# Changing a minibinder against a TF-B3 domain-containing protein

Our target was a TF-B3 domain-containing protein from Tripterygium wilfordii.

Target sequence: MAFFEKTLTSTDVEKRLSIPTRCFAHFKGRIEGTHAVGLKVKDDKGQLMTFCCTTRKKGYKKPVFTKGWREYVRRKKLRAGDKIVFQPSGDEDGGVVYKIEAKRRITILGPQVWCNVSDA

Starting binder: GQEENDHSPEARLERRALRFAFKQMLRQNPGIAASDENYQTLRAAFRANPEQMDELKRYYLEAQQ

Predicted complex (target, then binder):
Amino acid sequence: MAFFEKTLTSTDVEKRLSIPTRCFAHFKGRIEGTHAVGLKVKDDKGQLMTFCCTTRKKGYKKPVFTKGWREYVRRKKLRAGDKIVFQPSGDEDGGVVYKIEAKRRITILGPQVWCNVSDA
Amino acid sequence: GQEENDHSPEARLERRALRFAFKQMLRQNPGIAASDENYQTLRAAFRANPEQMDELKRYYLEAQQ
Repeated sequence: MAFFEKTLTSTDVEKRLSIPTRCFAHFKGRIEGTHAVGLKVKDDKGQLMTFCCTTRKKGYKKPVFTKGWREYVRRKKLRAGDKIVFQPSGDEDGGVVYKIEAKRRITILGPQVWCNVSDA
Repeated sequence: GQEENDHSPEARLERRALRFAFKQMLRQNPGIAASDENYQTLRAAFRANPEQMDELKRYYLEAQQ
């Protein structure tokens, strides 16, 4: 199962989300036979989105999220340093659905905590 | 928890201080969701750090003056 957490880089926010290496096999398997696949993704409120998962044609051919991901970044106003949690949300009929959460590190009177980011 | 042992003065102070801190956090960080999950995350962080919990209680009491 693909599960990852990632602290976002500037490139992730500005262009595309790079998938952690440990998850490559899962996402490349979803792309096999094509160069792209639409992944069904729900946010923390259950809103369904489609993230385009594709490989680069040059270099290491890493799977990345492009369309859909960028819309999510804009809606949540994500920035470098924010964290996402990406995981399966169930697999009952017709395919895999994923869930995404976006969190931001906040310091209040000492402790640092990761809190869910609201919609803009 | 209205029927359990949450009636102690210490438990009441802790709850009030945590809710005050949560409101402060939301005011200072407008991009953060006002959700129970975020409140529980904040609560867990303070409960894991007794010195910081004590500081929060002092801060809350001073703010009530």

Every structure and outcome you will meet here was computed, with effects judged at the predicted interface rather than measured.

## Ala33→Glu and Thr41→Ala

We begin with the starting binder as the parent, meaning the best design so far. Its loop residue Ala33 made a backbone hydrogen bond with target Asn116 and touched Ser118, while Thr41, in helix 2, rested on target Val113.

Predicted affinity rose sharply, and this mutant became the parent. Glu33 kept the backbone bond, lay along target Asn116, Val117 and Ser118, and formed a salt bridge with Lys45, despite the nearby negative charge of Asp44. Ala41 only grazed the target. The salt bridge is a tempting explanation, but neither change was tested alone.

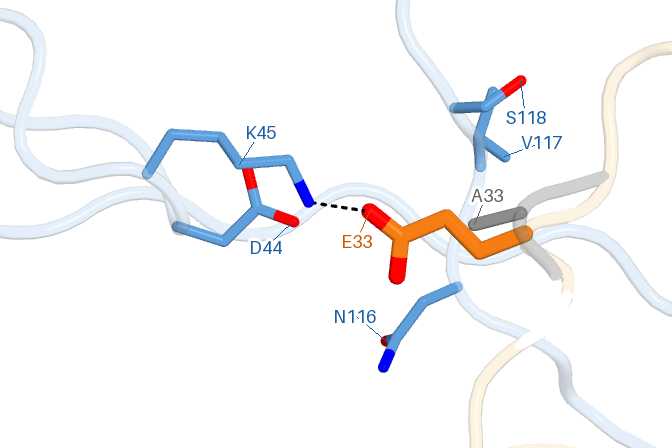
Ala33→Glu beside target Asp44, Lys45 and Asn116 to Ser118, with the old side chain gray, the new one orange and the target blue. Only one of the repeated predictions is pictured each time, with dashes for its possible hydrogen bonds; some don't hold up in repeat predictions, and the text doesn't count them.

## Ile32→Asn and Asn38→Glu

The binder's Ile32, in the loop, nestled against target Arg104, Ile106 and Cys115. Its Asn38, in helix 2, touched target Cys115 and hydrogen-bonded to the backbone of Asn116.

The pair was predicted to be severely damaging, so the parent stayed. No reliable binding arrangement emerged, and we can only suspect the loss of a hydrophobic contact, a hydrogen bond, or both.

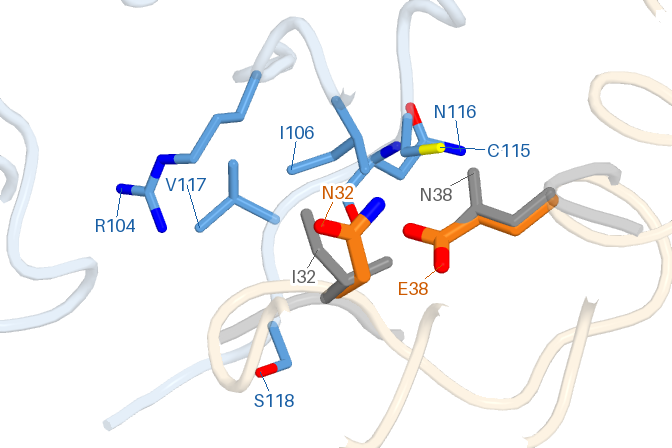
Ile32→Asn and Asn38→Glu, laid onto the parent's pose near target Arg104, Ile106, Cys115 and Asn116.

## Met25→Leu

Now to helix 1, where the binder's Met25 lay across target Ile106, Ile108 and Cys115.

Leucine was predicted to be advantageous and was carried forward. It held both isoleucines but let go of Cys115, and the binder's Phe46 lost touch with target Ile108. So a shorter list of contacts came with a better result. Perhaps the less flexible leucine fitted this hydrophobic patch more neatly.

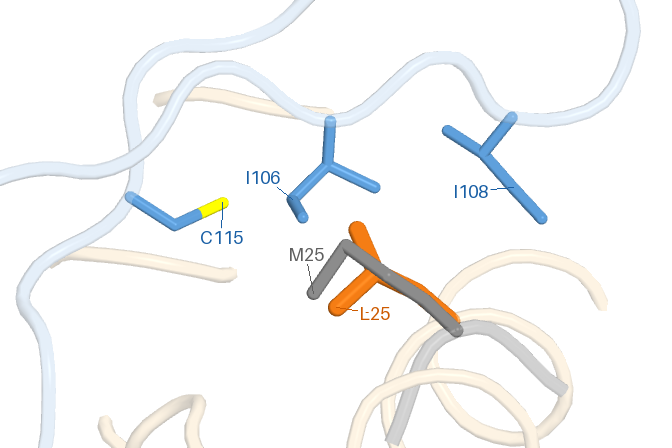
Met25→Leu with target Ile106, Ile108 and Cys115.

## Glu37→Ala and Leu42→Phe

In the binder's helix 2, Glu37 formed a salt bridge with target Lys103 and a hydrogen bond with Asn116. Leu42 just brushed target Ile108 and Val113.

Predicted affinity fell steeply, and both changes were dropped. The model could not place this mutant with confidence. Alanine cannot make those polar bonds, and the phenyl ring may have lacked room.

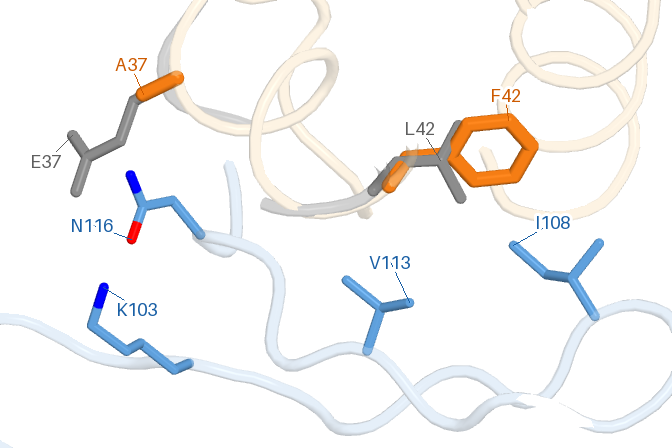
Glu37→Ala and Leu42→Phe with target Lys103, Ile108, Val113 and Asn116.

## Leu25→Trp and Ala41→Trp

The binder's Leu25 sat on target Ile106 and Ile108, and its Ala41 skimmed Val113 and Trp114 of the target.

Two tryptophans were predicted to be very damaging, and the parent stood. With no dependable complex to inspect, crowding by one or both rings is only a reasonable guess.

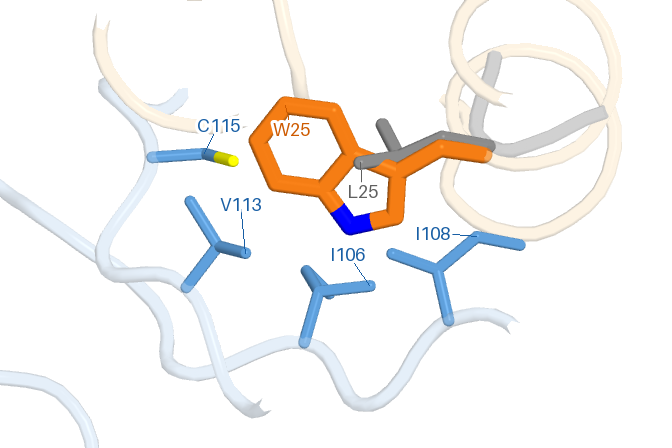
Leu25→Trp, laid onto the parent's pose near target Ile106, Ile108, Val113 and Cys115.

## Asn38→Val and Gln52→Ile

Recall that the binder's Asn38 hydrogen-bonded to the backbone of target Asn116. Its Gln52, in helix 3, leaned on target Gly110 and Pro111.

This mutant was set aside after a large fall in predicted affinity. Its placement was uncertain. Valine's side chain cannot hydrogen-bond, and both replacements branch close to the backbone, which helices tend to disfavor.

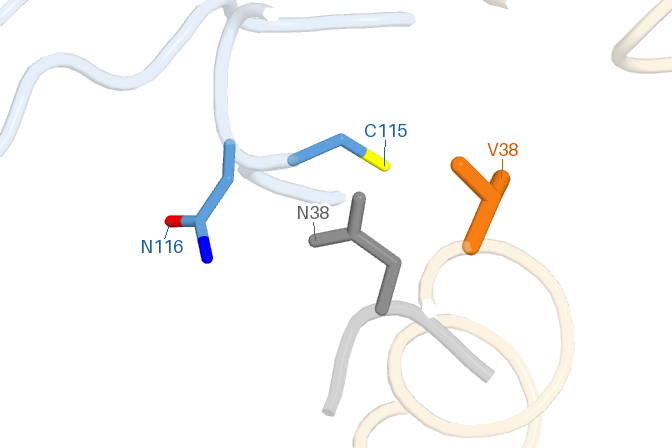
Asn38→Val with target Cys115 and Asn116.

## Glu37→Tyr and Asn38→Lys

These binder neighbors both hydrogen-bonded to target Asn116, and Glu37 also paired with target Lys103.

Replacing them was predicted to be highly damaging, so we kept the parent. No convincing complex appeared. Removing a negative charge and adding a positive one near the target's lysine may have turned attraction into repulsion.

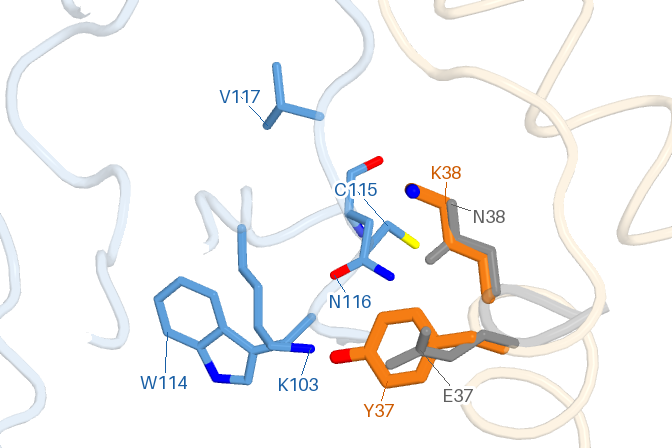
Glu37→Tyr and Asn38→Lys, laid onto the parent's pose near target Lys103 and Trp114 to Val117.

## Ile32→Leu and Glu33→Leu

Back in the binder's loop, Ile32 touched target Arg104, Ile106 and Cys115, while Glu33 bridged to target Lys45.

Predicted affinity dropped a long way, and neither leucine was kept. The binder had no trustworthy position. Leucine at 33 ruled out the salt bridge, and at 32 it altered the shape, so either could have mattered.

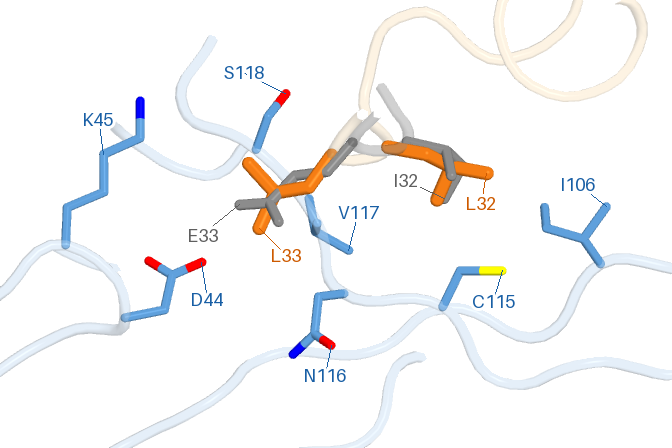
Ile32→Leu and Glu33→Leu with target Asp44, Lys45, Ile106 and Cys115 to Ser118.

## Glu33→Asp and Tyr59→Gln

Besides reaching target Lys45, the binder's Glu33 held a backbone hydrogen bond with target Asn116. Tyr59, in helix 3, covered target Leu109.

Here predicted affinity fell, and the parent remained. Asp33 retained only its contact with target Ser118, and Gln59 scarcely reached Leu109. The binder's Ile32 also lost target Arg104, and its Glu37 lost the bridge to Lys103. Aspartate may be too short despite its matching charge, though losing the aromatic ring could also have contributed.

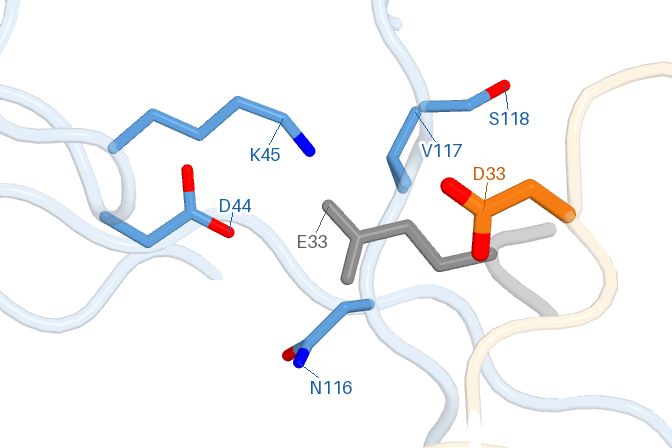
Glu33→Asp with target Asp44, Lys45 and Asn116 to Ser118.

## Ala21→Val and Gln24→Leu

In the binder's helix 1, Ala21 made only glancing contact with target Ile108 and Leu109, as Gln24 did with Ile108.

Predicted affinity rose, giving us a new parent. Val21 now pressed against both target residues and Leu24 against Ile108, although the binder's Gln52 lost target Gly110. Together, these nonpolar side chains probably covered the target's hydrophobic loop more fully.

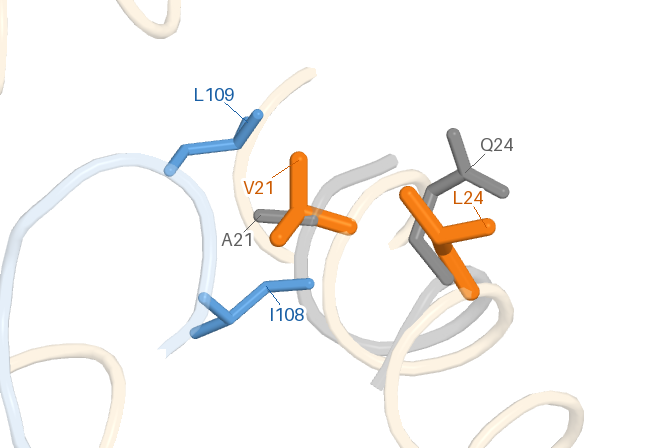
Ala21→Val and Gln24→Leu with target Ile108 and Leu109.

## Ile32→Ser

This change stood alone, at the binder isoleucine that lay against target Arg104, Ile106 and Cys115.

Serine was predicted to be severely damaging and was discarded. One substitution was enough to leave the complex unresolved. A small, polar side chain presumably could not supply the snug hydrophobic fit of isoleucine.

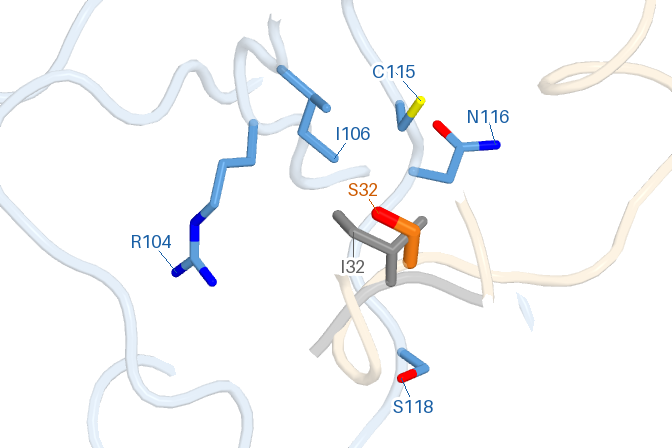
Ile32→Ser with target Arg104, Ile106, Cys115, Asn116 and Ser118.

## Asn29→Leu and Ala45→Leu

The binder's loop residue Asn29 touched target Ile106. Ala45, in helix 2, lightly met target Pro111, Gln112 and Val113.

A steep fall in predicted affinity left the parent in place. The model found no credible docking. Position 45 may have had little spare room, or the loop may have needed asparagine for its shape.

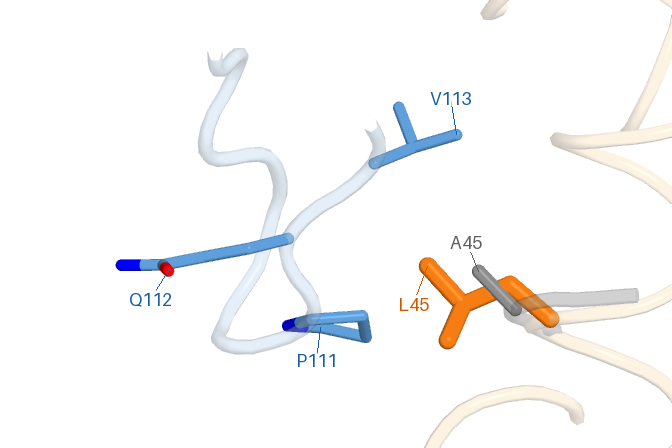
Ala45→Leu with target Pro111, Gln112 and Val113.

## Asn29→Ser and Glu37→Ala

Again the binder's Asn29 rested on target Ile106. Its Glu37 bonded to target Lys103 and Asn116, while lying near the like-charged Glu101.

The combination was predicted to be damaging and was not kept. Ser29 still touched Ile106, but Ala37 lost both polar bonds, and the binder's Leu24 slipped off target Ile108. Those losses plausibly explain the decline. Notice that a complex survived with Ala37, hinting that Phe42 contributed to the earlier, larger fall, although the parents differed.

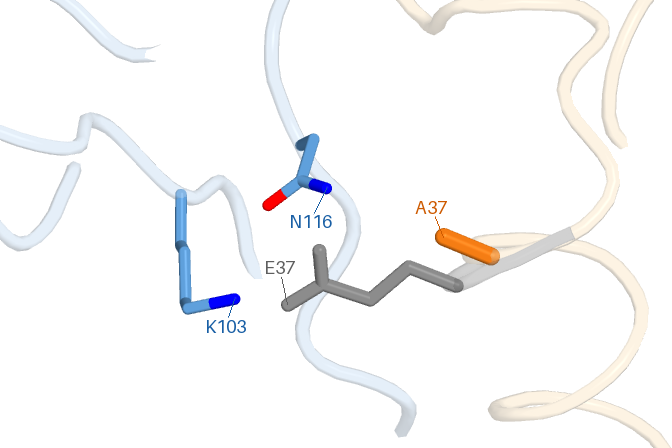
Glu37→Ala with target Lys103 and Asn116.

## Phe46→Tyr

The binder's Phe46, in helix 2, lay against target Leu109 and Pro111.

With one added hydroxyl, predicted affinity fell, so phenylalanine stayed. Tyr46 hydrogen-bonded to the backbone of target Ile108 and kept Pro111, but lost Leu109, while the binder's Gln52 regained target Gly110. Apparently the new bond did not repay the lost hydrophobic contact and the cost of taking a hydroxyl out of water.

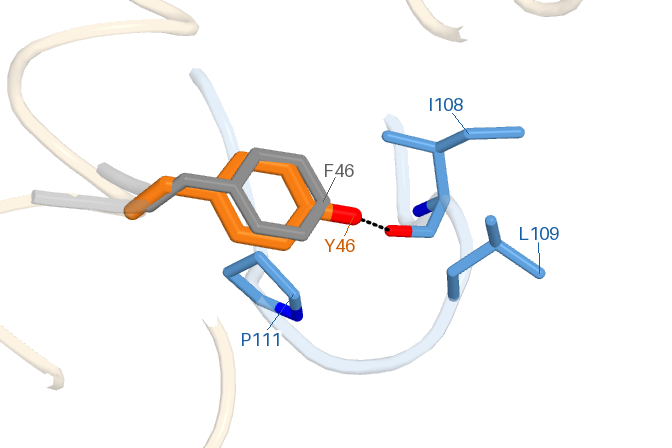
Phe46→Tyr with target Ile108, Leu109 and Pro111.

## Val21→Gln and Leu42→Tyr

The binder's Val21 fitted against target Ile108 and Leu109, and its Leu42 sat at the fringe of target Ile108 and Val113.

Predicted affinity plunged, and the parent was retained. No pose could be trusted. Both changes brought larger, more polar groups toward a hydrophobic surface, which may explain the result.

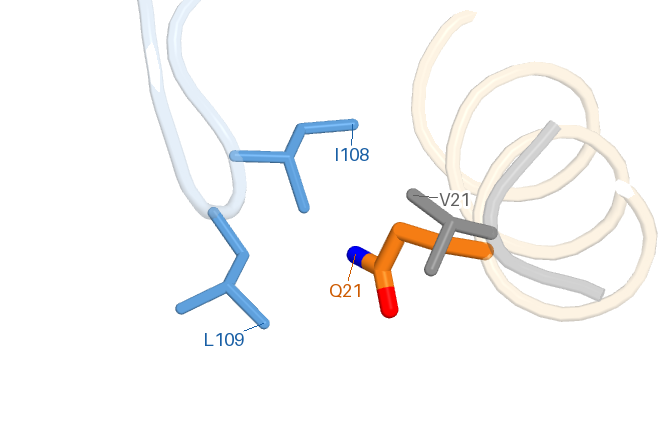
Val21→Gln with target Ile108 and Leu109.

## Val21→Phe and Ile32→Val

Here the binder's Val21, on target Ile108 and Leu109, grew, while its Ile32, on target Arg104, Ile106 and Cys115, shrank.

The exchange was predicted to be very damaging, and we stayed with the parent. The binding geometry was left in doubt. Both positions remained hydrophobic, suggesting that size or shape mattered at one or both.

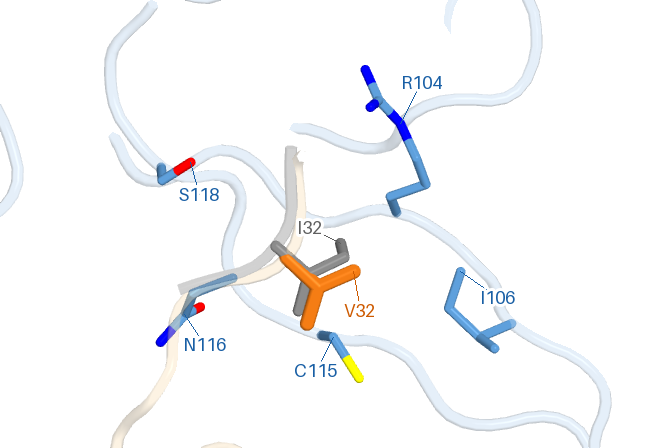
Ile32→Val with target Arg104, Ile106, Cys115, Asn116 and Ser118.

## What this target wants from a binder

The best design carried Ala21→Val, Gln24→Leu, Met25→Leu, Ala33→Glu and Thr41→Ala. Its interface was modelled confidently, and its predicted affinity was far above that of the start.

Final binder: GQEENDHSPEARLERRALRFVFKLLLRQNPGIEASDENYQALRAAFRANPEQMDELKRYYLEAQQ

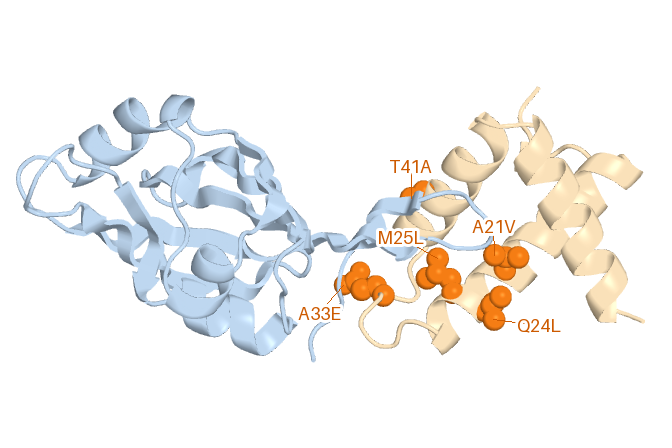
The whole final complex, with the target pale blue, the binder pale orange and the changed side chains as orange spheres.

So what should you take away? The predictions favor medium-sized aliphatic side chains at binder positions 21, 24 and 25, covering target Ile106, Ile108 and Leu109, with the rings of Phe46 and Tyr59 also meeting Leu109. They favor isoleucine at binder position 32, against target Arg104, Ile106 and Cys115. Every mutant that replaced it fared far worse, though only serine was tested alone.

Around that hydrophobic center, the predictions favor binder glutamates at 33 and 37, reaching target Lys45 and Lys103, and Asn38 bonding to the backbone of target Asn116. The binder's loop also holds the backbone of target Asn116 and Ser118 through positions 33 and 31.

They argue against shortening or neutralizing those glutamates, adding a hydroxyl at binder position 46, or introducing bulk at 21, 25, 41, 42 and 45. Most of those warnings came from paired changes, so treat them as cautions rather than verdicts on single residues.